Engineer: The target is a peptidase M41 domain-containing protein from Desulfuromonadia: MTLPEPRRRAIHHAGHAVVQILVARGRFAVERVAMDAEDCGSWRGYSAQGEAQLDREAFLGLYEFGLVTLAGLAAEERYLQETPHRGEAIFPLSDLALWQEQAWSVLGDDRRVGMVSSSIMERLHRWMEDARVWQVIETLAHALLAQGVLQGEALRHILAPLHTTP

The starting minibinder is: DDEDEFVKFLRKLIKKFVRTGDKAEFFRELRKYAKKFEVRLSYRDVRRIYRRLAESVTDPEERAALEILLEFFIKFARLYR

Structure prediction before any mutation:
Amino acid sequence: MTLPEPRRRAIHHAGHAVVQILVARGRFAVERVAMDAEDCGSWRGYSAQGEAQLDREAFLGLYEFGLVTLAGLAAEERYLQETPHRGEAIFPLSDLALWQEQAWSVLGDDRRVGMVSSSIMERLHRWMEDARVWQVIETLAHALLAQGVLQGEALRHILAPLHTTP
Amino acid sequence: DDEDEFVKFLRKLIKKFVRTGDKAEFFRELRKYAKKFEVRLSYRDVRRIYRRLAESVTDPEERAALEILLEFFIKFARLYR
């Protein structure tokens, strides 16, 4: 099985962080991004176990959870489109399995899981093709490669363009 | 090798799924393994792994579970088009 290069891993984590900000809409912040982060289900506002670790103002719905969960995969796909060597699509199995676990737990219906999954991927593809969004992802990935972890003012500075609403 | 260990894991997981019928648990266990070993698959990988499992699985219920797993991966491979 193929191991991703370090830049590809950084793009993956940057994708998760950026989409978290996009879905948050001011409800919560991304406080830390790291190359050694746990799975995407441990970020703020949702638990893979459905535990009540949410406060009332930071709740992610299933759709928003899916957007964040599959964001790393979507960012990697966009990254591969720009590489000189085009390869067959490669799926990060952990993110897909996490999404399926939660989608089945909530929806319980194969057709609904399929429809929601398609909608999530269409939204993610549009965001990954948005130049402002992609530029932030690339900037964050570059910083992650150099530093391994970002937090505090450095992280807030990189993410700042996403907080500017029309 | 890494693929051999993954195939062994999937065989055990499929047997458990046949016994329990619990899709959420199936994907939870798959997620844990995939995260630990950073499992990434292409469409060709999925087809090769499916063929290996099909050669060793003779129970009809286990074969039905294999078909569900294959359909899951094919659906997501198509979504990246």

Analyst: All structures and binding outcomes here come from computational prediction, not measurement.

Engineer: How does the binder mutant Lys23Leu + Ser42Gln + Arg81Gln compare with the start, our reference?

Analyst: It is predicted to be severely damaging. On helix 2, Leu23 keeps lysine's contact with target Trp104, while loop residue 42 moves from target Glu88 to Ile90. Gln81 only grazes the target. The binder's Arg31 and Lys35 lose their salt bridges, which may contribute.

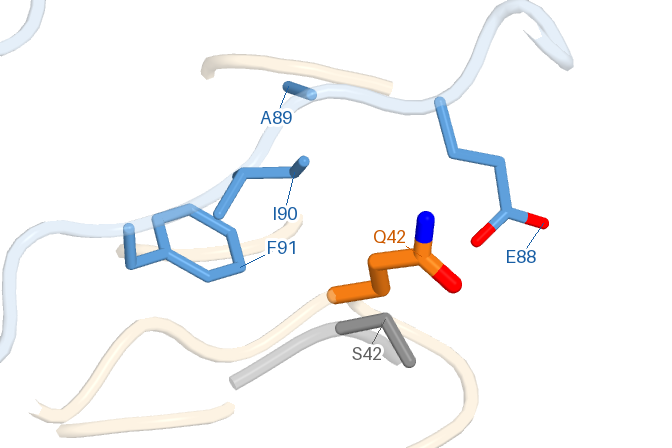
Ser42Gln near target Glu88 and Ile90, with the old side chain gray, the new one orange and target residues blue. Dashes in these pictures mark polar contacts in a single prediction; the text follows the consensus of the predictions, so the two can differ.

Engineer: What about Phe27Val + Arg28Asn, in helix 2?

Analyst: The pair is predicted to be very harmful. Phe27 lies across target Ala97, Gln100, Glu101 and Trp104, a patch that valine hardly reaches. Neutral Asn28 also gives up arginine's salt bridge to target Glu101. Either loss could matter.

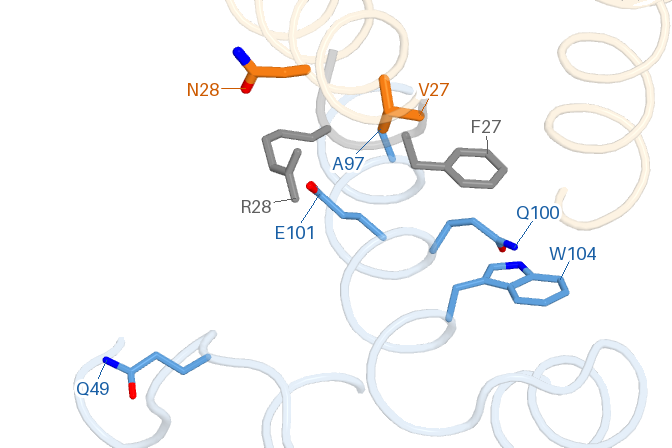
Phe27Val + Arg28Asn with target Ala97, Gln100, Glu101 and Trp104.

Engineer: And Lys23Ser + Leu30Tyr, on the same helix?

Analyst: This is predicted to be highly damaging. Short Ser23 largely loses target Trp104. Tyr30 meets target Leu93 and Ala97 as leucine does, but its bulk may disturb the helix's seating, since binder Arg28 lets go of target Glu101.

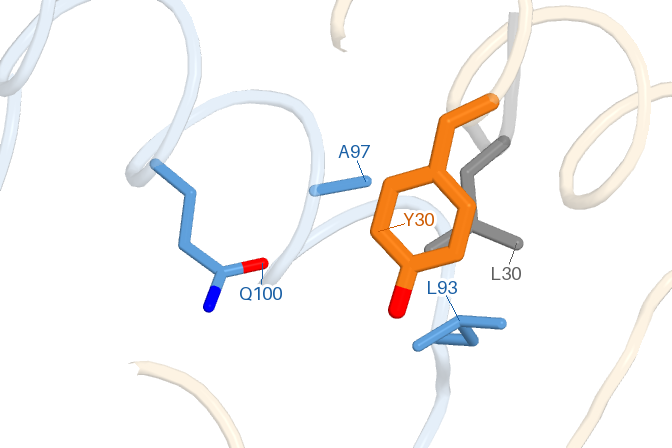
Leu30Tyr with target Leu93, Ala97 and Gln100.

Engineer: What does Leu30Phe + Arg40Ser do?

Analyst: It is predicted to be severely harmful, and the binder's placement is too uncertain to read new contacts. In the reference, loop residue Arg40 rests on target Pro4, Ile90, Phe91 and Pro92 and pairs with Glu76. Serine probably cannot span that surface, and Phe30 may crowd leucine's site.

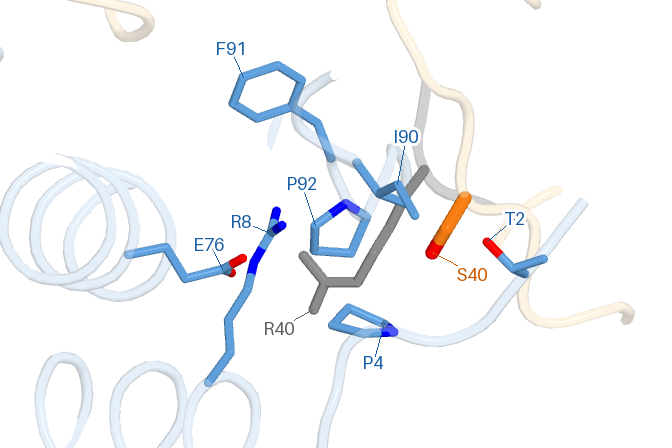
Arg40Ser with target Pro4, Glu76, Ile90, Phe91 and Pro92.

Engineer: How does Lys35Asn + Ser42Lys fare?

Analyst: It is predicted to be damaging. Asn35, on helix 2, lacks the charge for lysine's salt bridge to target Asp39. Lys42 only brushes target Glu88, where serine sits snugly, and binder residues 43 and 44 lose their backbone hydrogen bonds to that glutamate.

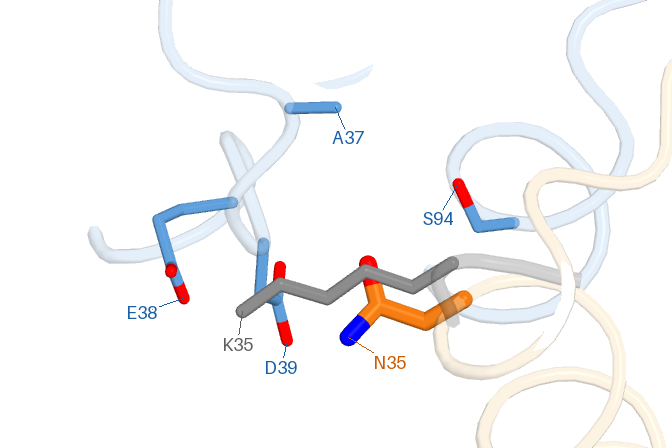
Lys35Asn with target Glu38, Asp39 and Ser94.

Engineer: What happens with Leu41Asn + Phe72Val?

Analyst: This mutant is predicted to be harmful, and the binder shifts. Polar Asn41 loses leucine's packing on target Met1 and the loop's backbone hydrogen bond to Phe91. On helix 4, the smaller Val72 keeps target Gln100 but loses Leu96. Both sites seem to suit substantial hydrophobic side chains.

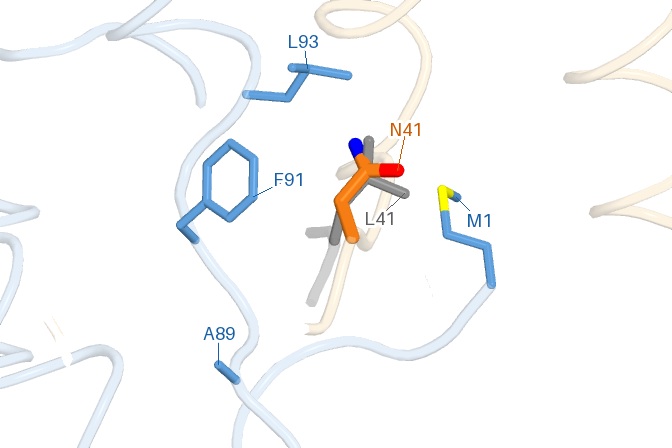
Leu41Asn with target Met1, Phe91 and Leu93.

Engineer: And Asp2Gly + Phe27Glu + Phe76Leu?

Analyst: Together they are predicted to be damaging. Glu27 has no lasting contact, perhaps because it brings negative charge near target Glu101 in place of a ring. Leu76, on helix 4, retains target Leu96 and Gln100 and adds Ala97. Position 2 stays marginal.

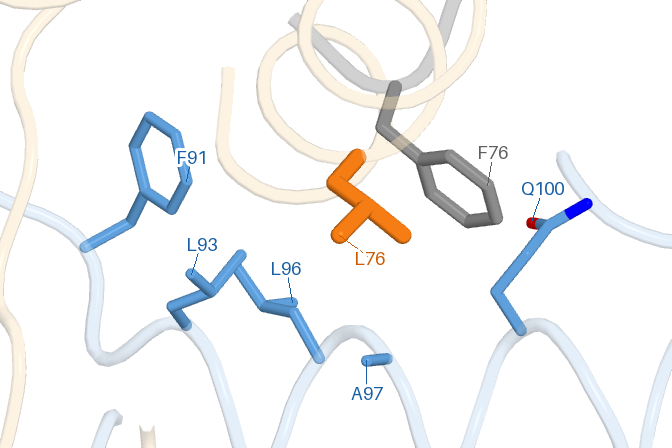
Phe76Leu with target Leu96, Ala97 and Gln100, the old binder overlaid on the new pose.

Engineer: What about Glu3Asp + Glu38Thr + Arg44Ile?

Analyst: That is predicted to be harmful. Binder positions 3 and 38 lose only faint contacts. At the start of helix 3, Ile44 still touches target Glu88, but the salt bridge and backbone hydrogen bond disappear, a plausible cost.

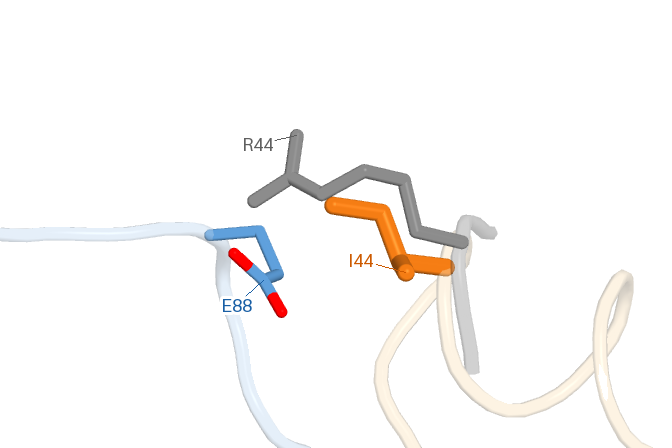
Arg44Ile in the binder, with target Glu88.

Engineer: How about Arg31Ser + Ile68Phe + Phe76Gln?

Analyst: This mutant is predicted to be advantageous and becomes the reference. Ser31 trades arginine's salt bridge with target Glu101 for a hydrogen bond to the Ser94 backbone, still lying against Ala97 and Leu98. Gln76 keeps target Leu96 and exchanges Gln100 for Phe91, while Phe68 just reaches Trp104. Smaller residues at 31 and 76 may fit better, though no change is isolated.

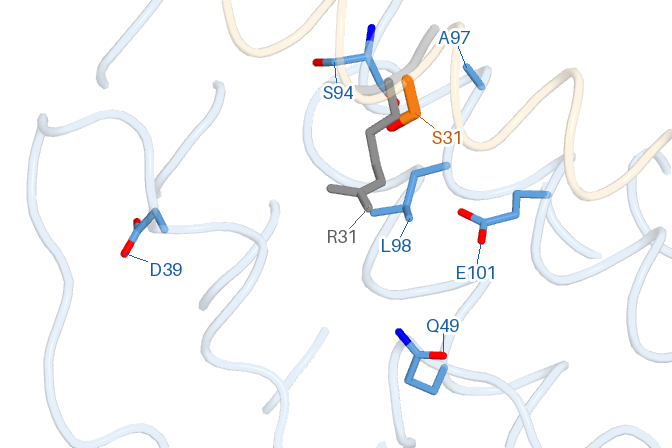
Arg31Ser with target Ser94, Ala97, Leu98 and Glu101.

Engineer: What does Ala34Arg + Arg44Ala + Phe72Gly do to that reference?

Analyst: It is predicted to be very damaging. All three positions disengage. Ala34 nestles against target Leu93 and Ser94, where arginine probably lacks room. Ala44 loses the backbone hydrogen bond to target Glu88. Gly72 removes a ring covering target Leu93, Leu96 and Gln100, and glycine can also destabilize helices.

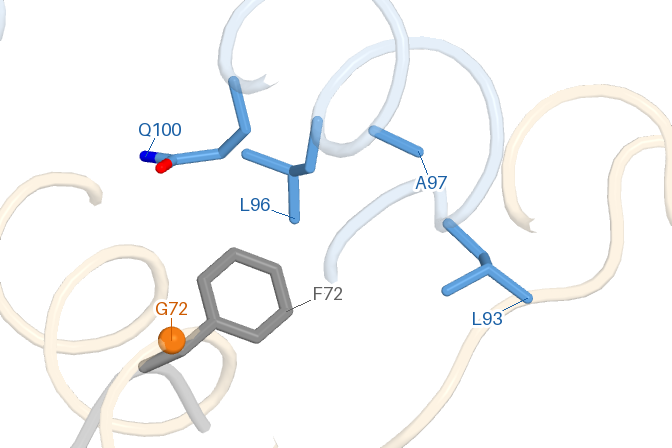
Phe72Gly with target Leu93, Leu96 and Gln100.

Engineer: And Phe27His + Tyr80Phe?

Analyst: The combination is predicted to be highly harmful. The smaller, more polar His27 keeps target Gln100 and Glu101 but loses Ala97 and Trp104. Near the binder's end, Phe80 packs broadly, yet lacks tyrosine's hydrogen bond to the target Ile90 backbone. Repeated setbacks involving position 27 suggest its phenylalanine matters.

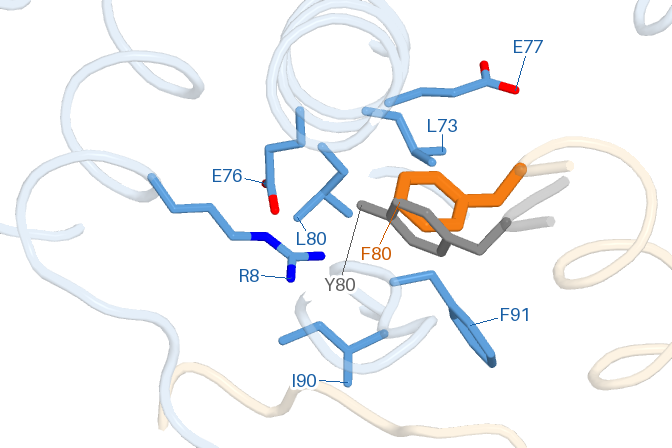
Tyr80Phe with target Leu73, Glu77, Ile90 and Phe91.

Engineer: What about Ala24Gln + Leu41Val?

Analyst: It is predicted to be damaging, and the contacts do not clearly explain why. Gln24, on helix 2, keeps target Ser105 and adds Glu101. Val41 retains the backbone hydrogen bond to target Phe91 but loses the packing there, and binder Tyr80 leaves target Ile90 and Pro92.

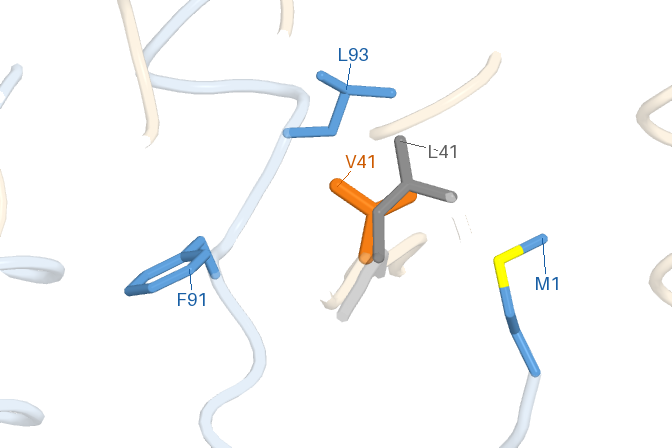
Leu41Val with target Met1, Phe91 and Leu93.

Engineer: And Arg40Tyr + Leu41Val, both in the loop?

Analyst: These are predicted to be helpful, giving a new reference. Tyr40 covers target Ile90, Phe91 and Pro92 as arginine does, adds Pro4, and replaces the Glu76 salt bridge with a hydrogen bond. It also removes a positive charge near target Arg8, which may help. Val41 both packs against and hydrogen-bonds to target Phe91 here, so valine's effect may depend on its neighbours.

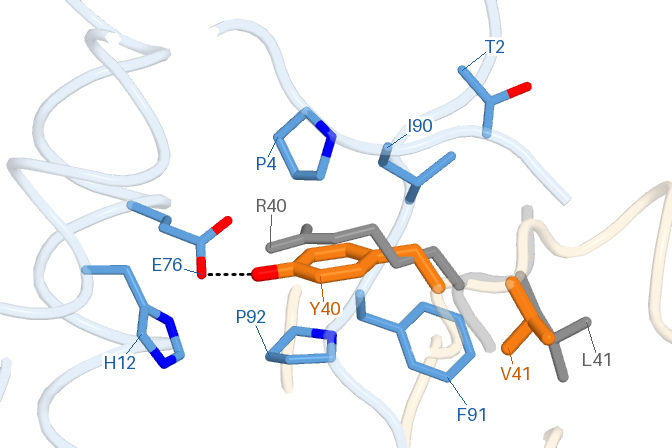
Arg40Tyr + Leu41Val with target Pro4, Glu76, Ile90, Phe91 and Pro92.

Engineer: How does Phe6Glu + Lys35Met + Glu38Asp compare?

Analyst: It is predicted to be harmful. On helix 1, charged Glu6 abandons phenylalanine's hydrophobic contacts with target Met1 and Leu93. Met35 avoids repulsion from target Arg44 but forfeits the salt bridge to Asp39. The binder's shorter Asp38 no longer pairs with target Arg9.

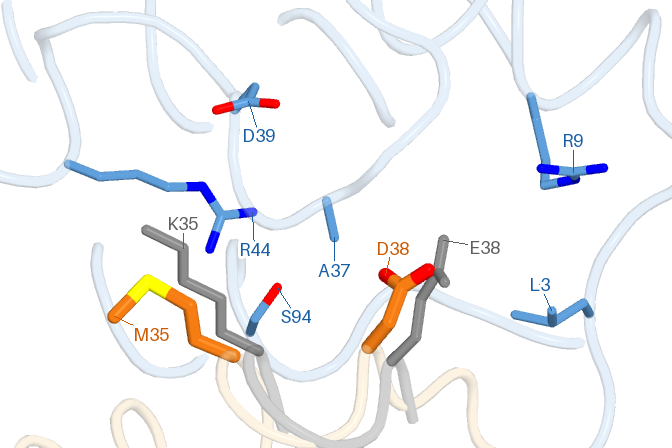
Lys35Met + Glu38Asp with target Leu3, Arg9, Asp39 and Arg44.

Engineer: What happens with Lys35Arg + Ser42Thr + Tyr80Ser?

Analyst: This set is predicted to be advantageous and is carried forward as the reference. Arg35 forms salt bridges with target Glu38 and Asp39, despite target Arg44 nearby. Thr42 preserves serine's hydrogen bond to target Glu88. Ser80 sheds tyrosine's packing and hydrogen bonds and instead bonds to target Glu77, so a ring appears unnecessary there. The added charge pairing could explain the gain, but the changes come together.

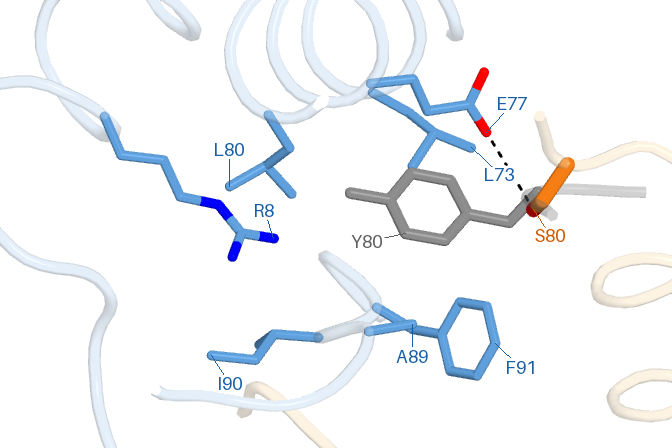
Tyr80Ser with target Arg8, Leu73, Glu77, Ile90 and Phe91.

Engineer: And Leu30Phe + Arg35His + Ala77Ile?

Analyst: That is predicted to be severely damaging. His35 hydrogen-bonds to target Arg44 but loses the salt bridges to the acidic loop. Phe30 keeps leucine's partners. Ile77, on helix 4, settles against target Phe91 while binder Val41 and Gln76 lose it, suggesting crowding.

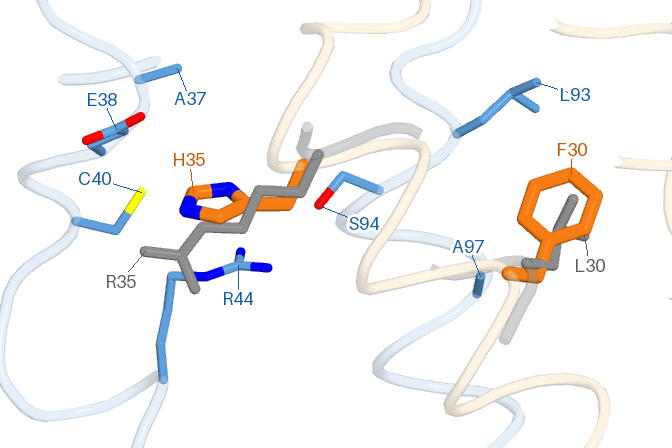
Arg35His + Leu30Phe with target Glu38, Arg44, Leu93 and Ala97.

Engineer: Which design comes out best?

Analyst: The one carrying Arg31Ser + Lys35Arg + Arg40Tyr + Leu41Val + Ser42Thr + Ile68Phe + Phe76Gln + Tyr80Ser. It is predicted to be far better than the start, with a confidently modelled interface: DDEDEFVKFLRKLIKKFVRTGDKAEFFRELSKYARKFEVYVTYRDVRRIYRRLAESVTDPEERAALEFLLEFFIKQARLSR

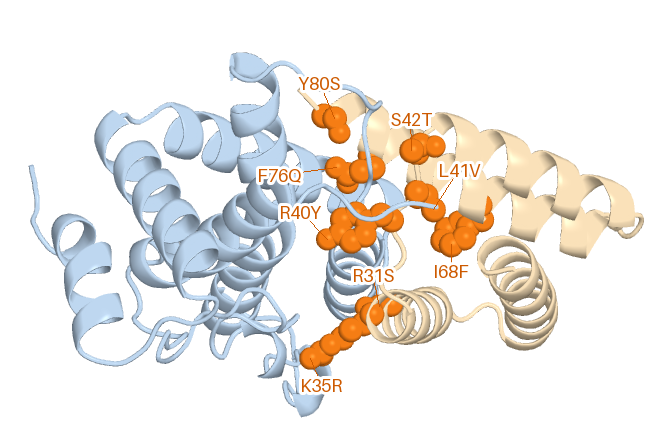
The final complex, with the target pale blue, the binder pale orange and side chains that differ from the start as orange spheres.

Engineer: What does this target want from a binder?

Analyst: The predictions favor hydrophobic coverage of the target helix running from Leu93 to Trp104. The binder supplies it through Phe6, Phe27, Leu30 and Phe72, with small residues at 31 and 34 and glutamine at 76.

In the binder's loop, they favor backbone hydrogen bonds from Val39 and Val41 to target Leu93 and Phe91, tyrosine at 40 against target Pro4 and Pro92, and serine or threonine at 42 beside target Glu88. Around the edges, they favor arginine at 28 facing target Glu101, arginine at 35 facing target Glu38 and Asp39, and serine at 80 facing target Glu77.

They argue against replacing binder Phe27, Lys23 or Arg44, shrinking Phe72, putting a ring at 30, lengthening 42 or removing the positive charge at 35. Every mutant combines changes, so these preferences remain inferences.